# Minibinder edits against a bacterial CoA transferase

The target is a bacterial succinyl-CoA--3-ketoacid-CoA transferase, an enzyme that moves coenzyme A between acids. Its binding site is mostly loops, with a few helical residues, and mixes hydrophobic, polar and charged side chains.

Target sequence: MAAQQLSAEQAIAEVKDGDTIMVGGFGLVGAPLSLINALVEQSTATDLTIISNNVGEPGRGLGLLLRQGRIRKSIASFFTSNPEAVEAASSGALEFELIPQGTLAEAIRAGGAGIRGFYTPVGAGTDLAAGREQREIDGVLCVLQPPITADVALIYATWGDQLGNLRYRRTAQNFNPAMASAATLTIAEVAELCEPGGIEPESVHTPHLYVNRIVPSTLRLADVPGAGT

The starting 86-residue binder: MSKEALKELSELSKEIQKQMDNGKNPGDFVNKFFDVAYELIELIKDEEDKAEMQDAVKFAQFSVEYGNMDIDTFQFILNFLEEVFA

Folding the sequences together gives this model.
């Protein structure tokens, strides 16, 4: 089935209270800026669980969503880089789960592939592994990492076609391809919407099968206050 | 020029990983990594690429300042710059 083309506001209207939402990007690089802005400005959805590389910066993007009190839980690789997230976690206003970046990426990929978990030495024997199964494998202590999935994925790609096939520019794909397959509703913001057949089949990074909504980008990184300075 | 700086960045990334794997603080190597990365950023001609890399490096430095030393962060920056200057 072909992805439905929507505005960012129309697509974000499908986000509900209590949703678990994956958000692509490393900082602002490869982030669905128009979708994040719409979530902040054009939605009232609250009690959200956000799965992302980071919780943003104070007053920008996801950091603004946090400041609005709309995030109940964050699952991320970078927690302490946002002092407001640290304070919210300390006060109990924000539940936070810290997962090392490589483990987070693989857990999301496992979720998209139907894999029920994997063992990794990362974090084993530390507080990060508390409450999780641990065992030695070939003499190396490992911790069991369960898969991660979401209700909604908000991702960014450089090119998309009318079916919802996606192509990413540069190795700065970050979490976007893995997140595309790991959610019930995948909304892809694209910088350029190509004509039918504009993405060669062998150049497709994310098949349209995983993409439910496609949204033309209306915000560029250069338009975000403080970006590129 | 950029080829030499990229080679240096790659070597710094490997040394940072080695120090971290050995439980050591790679502090001086991290500072130099960011110095070289900023030198490379000044050579980027495409304004959108430059803005993206500036934001990524700023975010990485902020994260390190708060104690989040993750080798994948340095590898992300290196890979991005390698692709820009390929």
């Amino acid at each position: 089935m072909a992805a439905q083309q929507l505005s960012a506001e129309q697509a974000i209207a499908e986000v509900k209270d209590g949703d678990t939402i994956m958000v692509g990007g490393f900082g602002l690089v490869g982030a669905p800026l128009s979708l994040i802005n719409a979530l902040v400005e054009q939605s009232t959805a609250t009690d959200l669980t956000i799965i992302s590389n980071n919780v943003g910066e104070p007053g920008r993007g996801l950091g603004l969503l946090l400041r609005q009190g709309r995030i109940r839980k964050s699952i991320a690789s970078f927690f302490t880089s946002n002092p407001e997230a640290v304070e919210a976690a300390s006060s109990g206003a924000l539940e936070f789960e810290l997962i090392p970046q490589g483990t987070l990426a693989e857990a999301i990929r496992a979720g998209g592939a139907g894999i029920r978990g994997f063992y990794t030495p990362v974090g084993a024997g530390t507080d990060l592994a508390a409450g999780r199964e641990q065992r030695e494998i070939d003499g190396v202590l490992c911790v069991l990492q369960p898969p991660i999935t979401a209700d909604v994925a908000l991702i960014y790609a450089t090119w998309g076609d009318q079916l919802g096939n996606l192509r990413y520019r540069r190795t700065a794909q970050n979490f976007n391809p893995a997140m595309a397959s790991a959610a019930t509703l995948t909304i892809a913001e694209v910088a350029e919407l190509c004509e039918p057949g504009g993405i060669e089949p062998e150049s497709v990074h994310t098949p349209h099968l995983y993409v439910n909504r496609i949204v033309p980008s209306t915000l560029r990184l250069a338009d975000v206050p403080g970006a590129g300075t | 020029m950029s080829k030499e700086a990229l080679k240096e960045l790659s070597e710094l990334s490997k040394e940072i990983q080695k120090q971290m794997d050995n439980g050591k603080n790679p502090g001086d190597f991290v500072n130099k990594f960011f110095d070289v990365a900023y030198e490379l950023i000044e050579l980027i001609k495409d304004e959108e690429d430059k803005a993206e890399m500036q934001d990524a490096v700023k975010f990485a430095q902020f994260s390190v300042e708060y104690g989040n030393m993750d080798i994948d962060t340095f590898q992300f920056i290196l890979n991005f710059l390698e692709e820009v200057f390929a």

The binder meets the site through helix 3, helix 4 and the loop between them. Every structure and binding change here is a computational prediction, unconfirmed by measurement. Each step edits the best design so far, called the working design. Residues belong to the binder unless I label them as the target's.

## Step 1: E48A

The way I see it, E48A is a non-event for predicted binding. In helix 3, E48 only grazes target R220, L221 and A222, and alanine makes no lasting contact. In this pose there seems little to lose. The working design keeps E48.

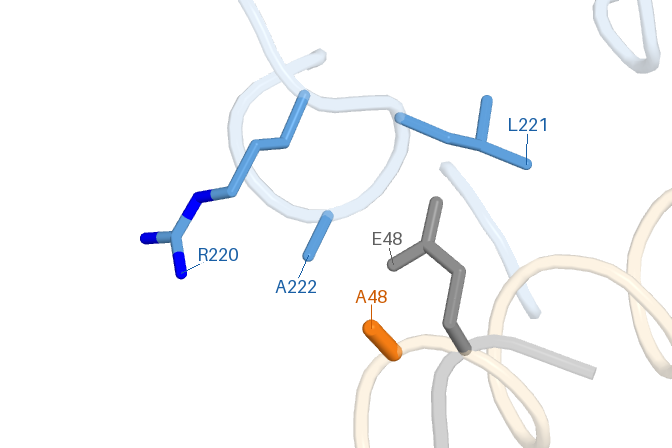
E48A beside target R220, L221 and A222, with the old side chain gray, the new one orange and target residues blue. Here and below, any dashes link polar atoms that lie close in one sampled model; the text follows the consensus of the predictions, so the two can differ.

## Step 2: D55S and F59M

In the D55S/F59M variant, predicted recognition of the target improves. In helix 3, D55 contacts target L28 and forms a salt bridge with target R60, but sits near the negative target E57. Serine gives up those contacts and hydrogen-bonds to target E57, plausibly relieving repulsion. M59 keeps the phenylalanine's packing against target F26, G27 and N54, trading target F78 for S81. E48 and A51 also settle against target L221. Both edits carry forward, with their contributions unresolved.

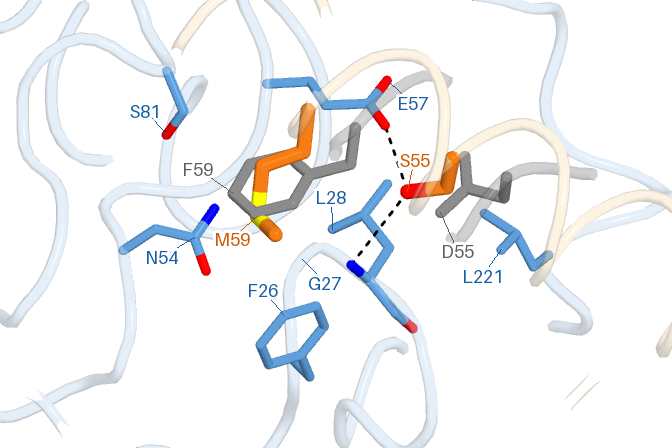
D55S and F59M near target F26, G27, L28, N54, E57 and S81.

## Step 3: E47Q, E48F, A51L and S63D

With E47Q, E48F, A51L and S63D, the binder is predicted to bind far more weakly. Among these helix 3 positions, E47 and S63 make only glancing contact. E48 hydrogen-bonds to the backbone of target L221 and A222, and A51 packs against the same residues. The variant has no reliable pose, so lost hydrogen bonds and crowding are only suspects. I can't single out an edit, and none is kept.

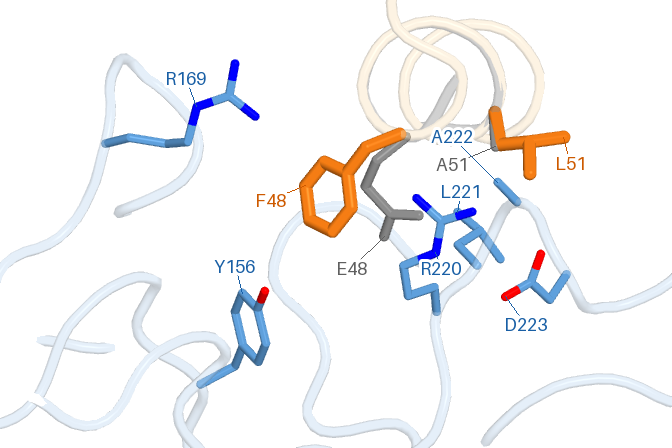
E48F and A51L, overlaid on the earlier pose near target R220, L221 and A222.

## Step 4: K58E

In the K58E variant, the binder's predicted hold is weaker. K58 in helix 3 lies near the positive target R60, so charge reversal looks attractive on paper. Yet the model cannot place this variant with confidence. Repulsion from target E57 is possible, but the contacts don't settle it. K58 stays.

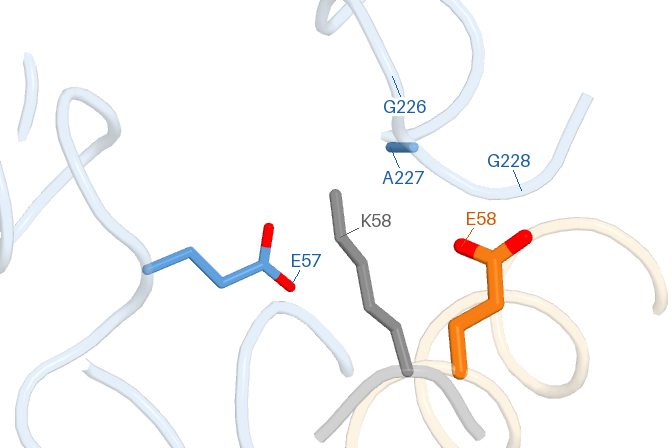
K58E near target E57, G226, A227 and G228.

## Step 5: A51Y

The A51Y variant is predicted to engage the target far less strongly than the working design. Alanine fits against target L221 and A222, while tyrosine yields no dependable pose. I infer that there is too little room for a large side chain, which would also fit the variant containing A51L. A51 stays.

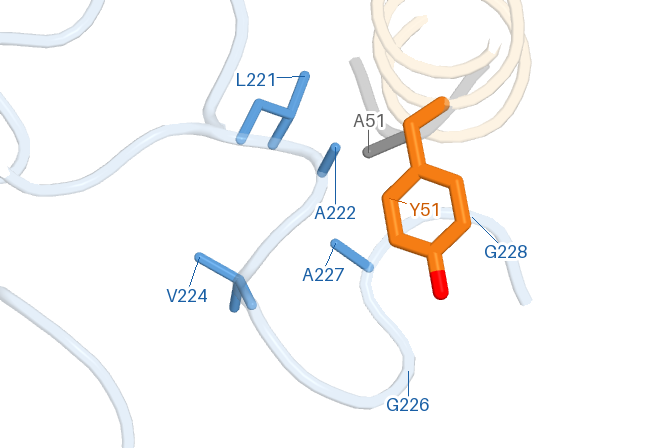
A51Y beside target L221, A222 and V224.

## Step 6: F80M

I read F80M as a loss for predicted binding. Both side chains pack against target V29 from helix 4. Elsewhere, T73 loses target F26 and K58 picks up target T229. A rigid ring may support this helix better than a flexible chain, though the local contacts don't explain the loss. The edit is dropped.

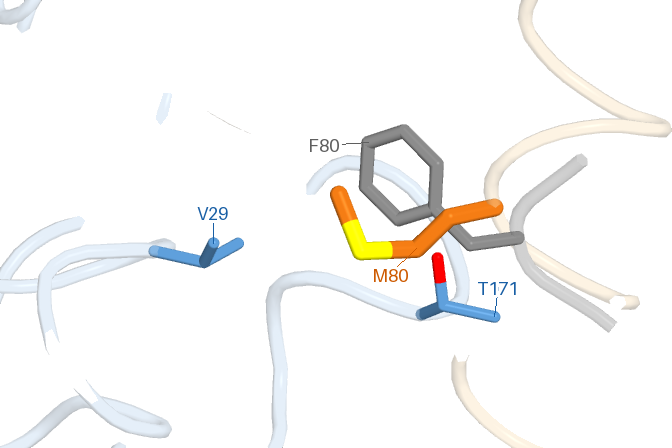
F80M near target V29 and T171.

## Step 7: N68E, D70H, T73Q and F80Y

With N68E, D70H, T73Q and F80Y, predicted recognition is better than in the working design. In the loop, N68 hardly reaches the target, whereas the longer E68 packs against and hydrogen-bonds to target T80. H70 retains the aspartate's contact with target F78. In helix 4, Q73 keeps target F26 and adds target F78, while Y80 shifts from target V29 to R170. S63 also gains a hydrogen bond to target T80. Fuller coverage of that target loop may explain the gain, and all four edits carry forward as a group.

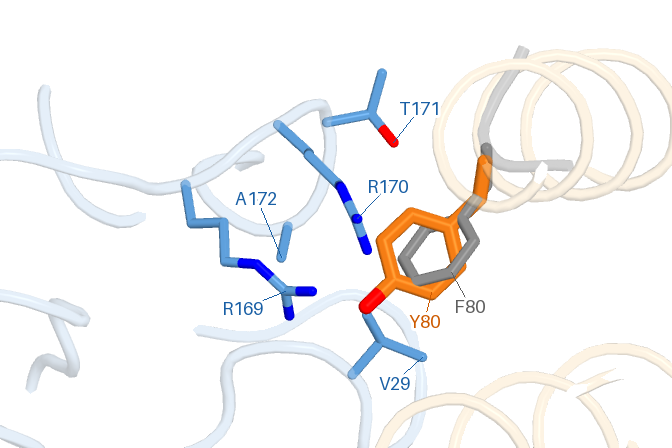
F80Y near target V29, R170 and T171.

## Step 8: M59Y

M59Y gives a binder that is expected to bind more weakly. Tyrosine keeps methionine's contacts with target G27, N54, E57 and S81 and adds target G56. But S55 loses its hydrogen bond to target E57, F62 loses target P83, and Y66 loses target V86. The stiff ring may be nudging helix 3 out of place. M59 stays.

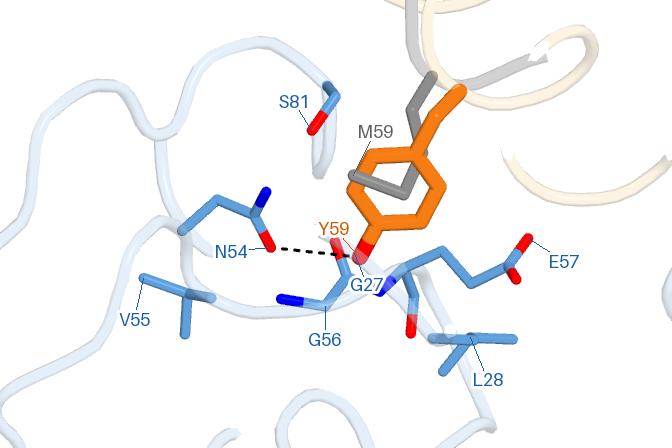
M59Y among target G27, N54, G56, E57 and S81.

## Step 9: D72R

With D72R, the modelled hold on the target weakens. D72 in helix 4 packs against target Q101, which arginine only brushes, and neighboring Q73 loses target F26. The long, positive side chain seems a poor fit, although size and charge can't be separated here. It is not kept.

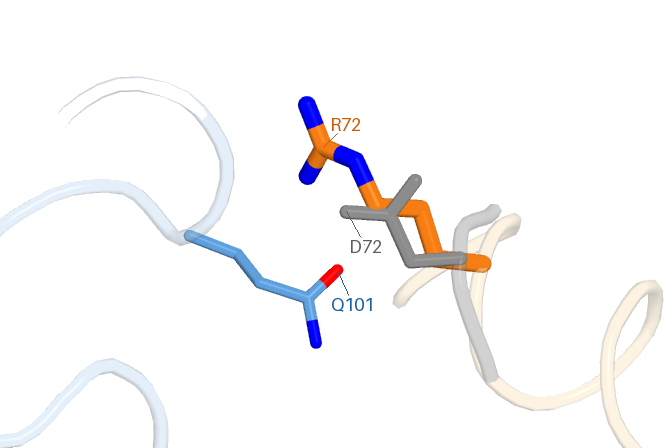
D72R beside target Q101.

## Step 10: E48L

The E48L variant is computed to engage the target far less strongly. By now, E48 forms a salt bridge with target R220 as well as hydrogen bonds to the backbone of target L221 and A222. Leucine's side chain can do neither, and no trustworthy pose emerges. Alanine was probably tolerated in step 1 because those interactions had not formed. E48 stays.

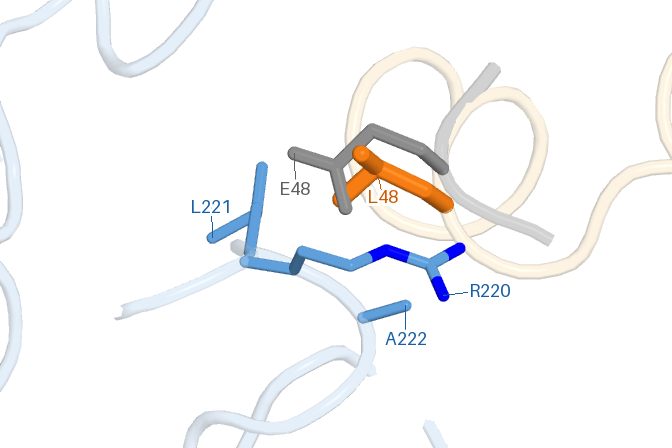
E48L, overlaid on the earlier pose near target R220, L221 and A222.

## Step 11: E52D

As I see it, E52D makes no real difference to predicted binding. E52 in helix 3 packs against target V29 and L221. The shorter aspartate keeps only target V29, and E48 loses some of its contacts too. The contacts don't explain why this costs so little. The working design keeps E52.

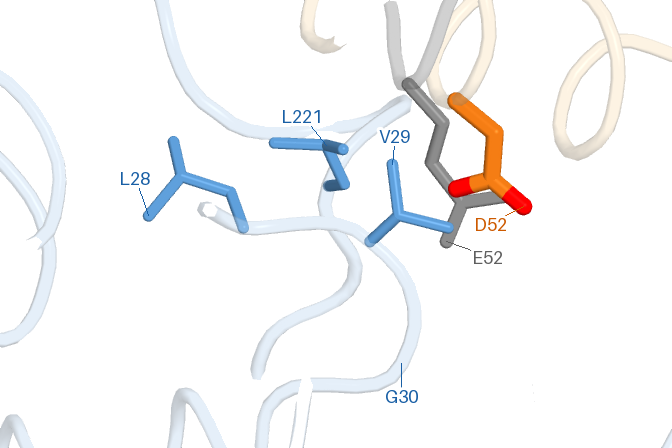
E52D near target V29 and L221.

## Step 12: D72E

In the D72E variant, predicted recognition improves. Glutamate keeps the charge and the contact with target Q101, and its extra methylene lets it reach target F78. F62 also gains packing against target P58, and S63 against target T80. Given the arginine result, modest extra reach with an acidic tip seems to suit this spot. E72 carries forward.

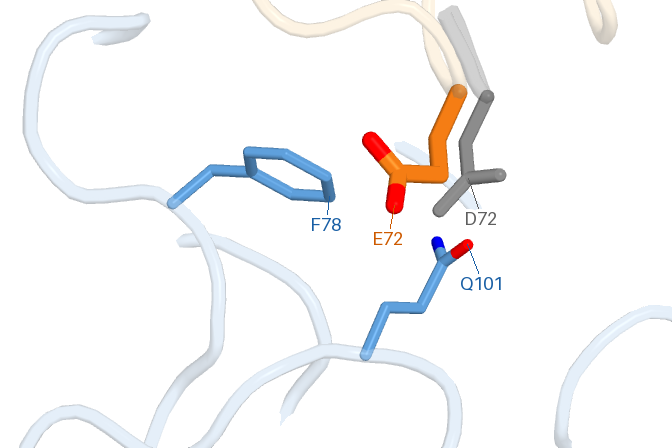
D72E beside target F78 and Q101.

## Step 13: F76V

With F76V, the binder is predicted to bind far more weakly. From helix 4, F76 spans target F26 and V29. Valine reaches only target F26, and M59 shifts toward that residue. The ring probably fills a hydrophobic space that valine leaves partly empty. F76 stays.

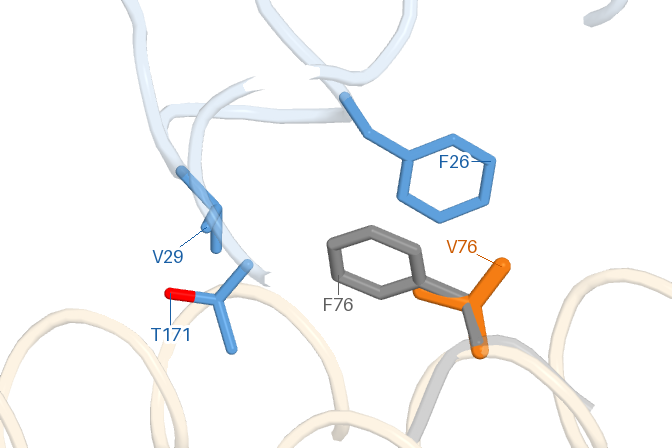
F76V near target F26, V29 and T171.

## Step 14: E48Q, D49E, M59D and S63H

In the E48Q/D49E/M59D/S63H variant, the predicted hold is much weaker. Q48 preserves the glutamate's contacts, and E49 adds a salt bridge with target R170 to the existing one with target R169. However, D59 loses nearly all of methionine's packing, and H63 rests on target S81 without serine's hydrogen bonds to target T80 and S81. I suspect those last two edits, though neither is isolated. All four are dropped.

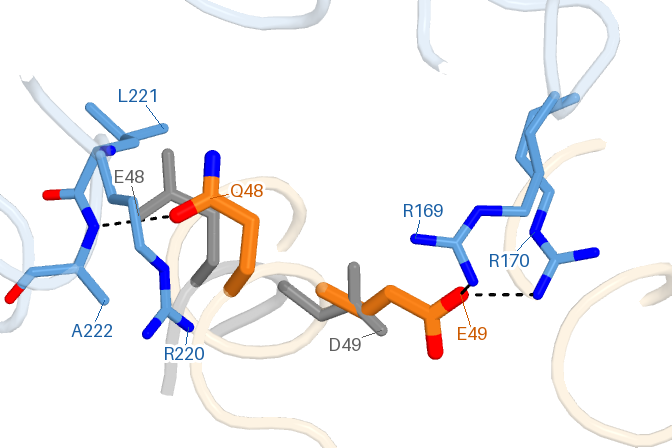
E48Q and D49E near target R169, R170, R220, L221 and A222.

## Step 15: D49Q, M59H, Y66S and Q73L

The D49Q/M59H/Y66S/Q73L variant is expected to engage the target less strongly. Neutral Q49 forfeits the salt bridge with target R169. H59 shifts toward target F26 and F78 and hydrogen-bonds to target S81. S66 hydrogen-bonds to target T80 but loses tyrosine's contact with target V86, while L73 trades target F26 for F78. F62 also leaves target P58 and P83. The new hydrogen bonds apparently don't repay these losses, and the set is not kept.

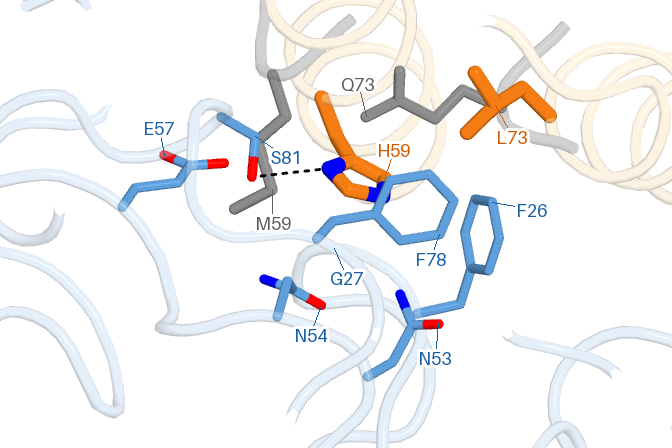
M59H and Q73L near target F26, N54, F78 and S81.

## Step 16: M53A

To my eye, M53A is a gain for predicted binding. M53 in helix 3 only skims target V29, and alanine has no stable contact. The changes appear nearby: S55 hydrogen-bonds to the backbone of target L28, and M59 moves from target G27, L28 and G56 to F26 and N54. Removing bulk may let the helix seat better. A53 carries forward.

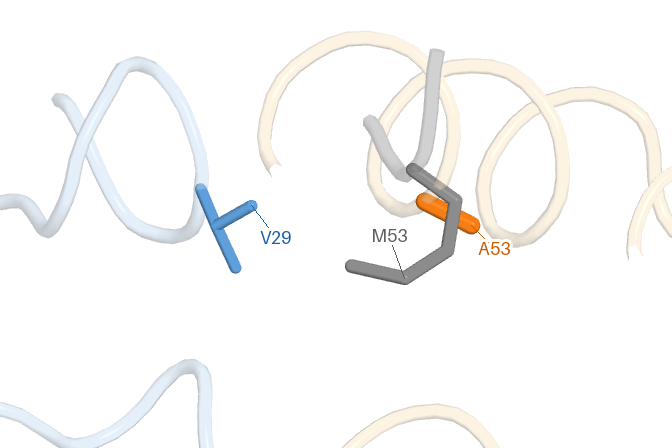
M53A near target V29.

## Step 17: Y66E and Q73E

With Y66E and Q73E, predicted recognition is poorer. E66 keeps target T80 but swaps target V86 for P83, and E73 still touches target F26. H70 gains a hydrogen bond to target T80, but S55 loses its bond to target L28, and M59 loses target N54 and F78. Placing charges against hydrophobic residues may be the cost, though I can't assign it to either edit. Neither is kept.

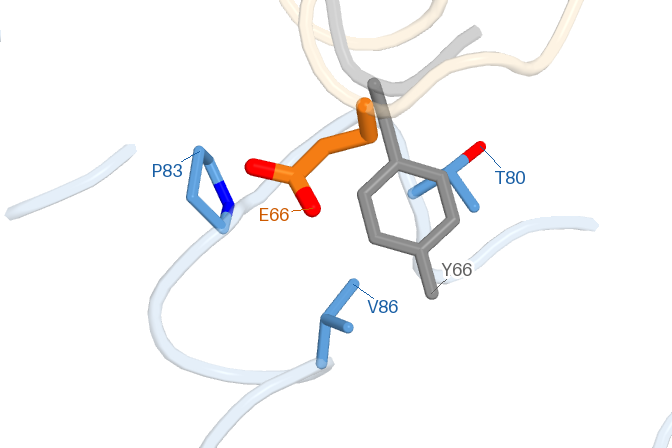
Y66E beside target T80, P83 and V86.

## What this target wants

The best design comes from step 16 and is predicted to bind far better than the start, with a confidently modelled interface. It carries M53A, D55S, F59M, N68E, D70H, D72E, T73Q and F80Y.

Its sequence: MSKEALKELSELSKEIQKQMDNGKNPGDFVNKFFDVAYELIELIKDEEDKAEAQSAVKMAQFSVEYGEMHIEQFQFILNYLEEVFA

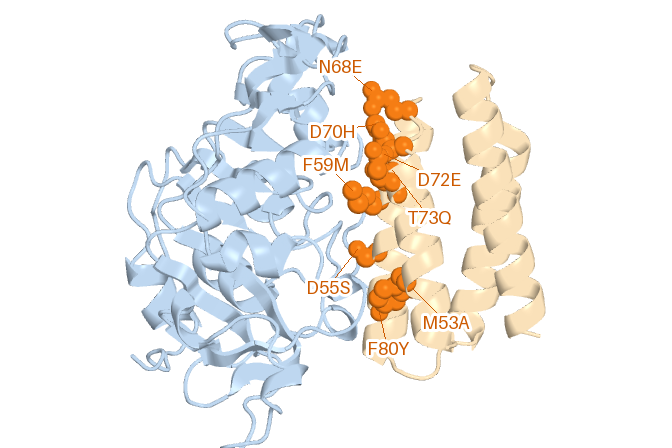
The whole final complex, with the target pale blue, the binder pale orange and side chains that differ from the start as orange spheres.

The predictions favor a hydrophobic center, with a large ring at 76 over target F26 and V29, flexible methionine at 59, and an aromatic at 80. F62 and Y66 extend that packing to target P83 and V86.

Around it, they favor polar side chains of the right reach. Serines at 55 and 63 hydrogen-bond to the target's loops, E68 meets target T80, and E72 spans target F78 and Q101. E48 and D49 pair with target R220, R169 and R170. Of these positions, only 48 and 72 were edited alone, so the others are less certain.

Alanine is favored at 51 and 53, and position 52 tolerates either acid. The predictions argue against bulk at 51, leucine at 48, tyrosine at 59, a small side chain at 76, methionine at 80, and charge reversal at 58 or 72.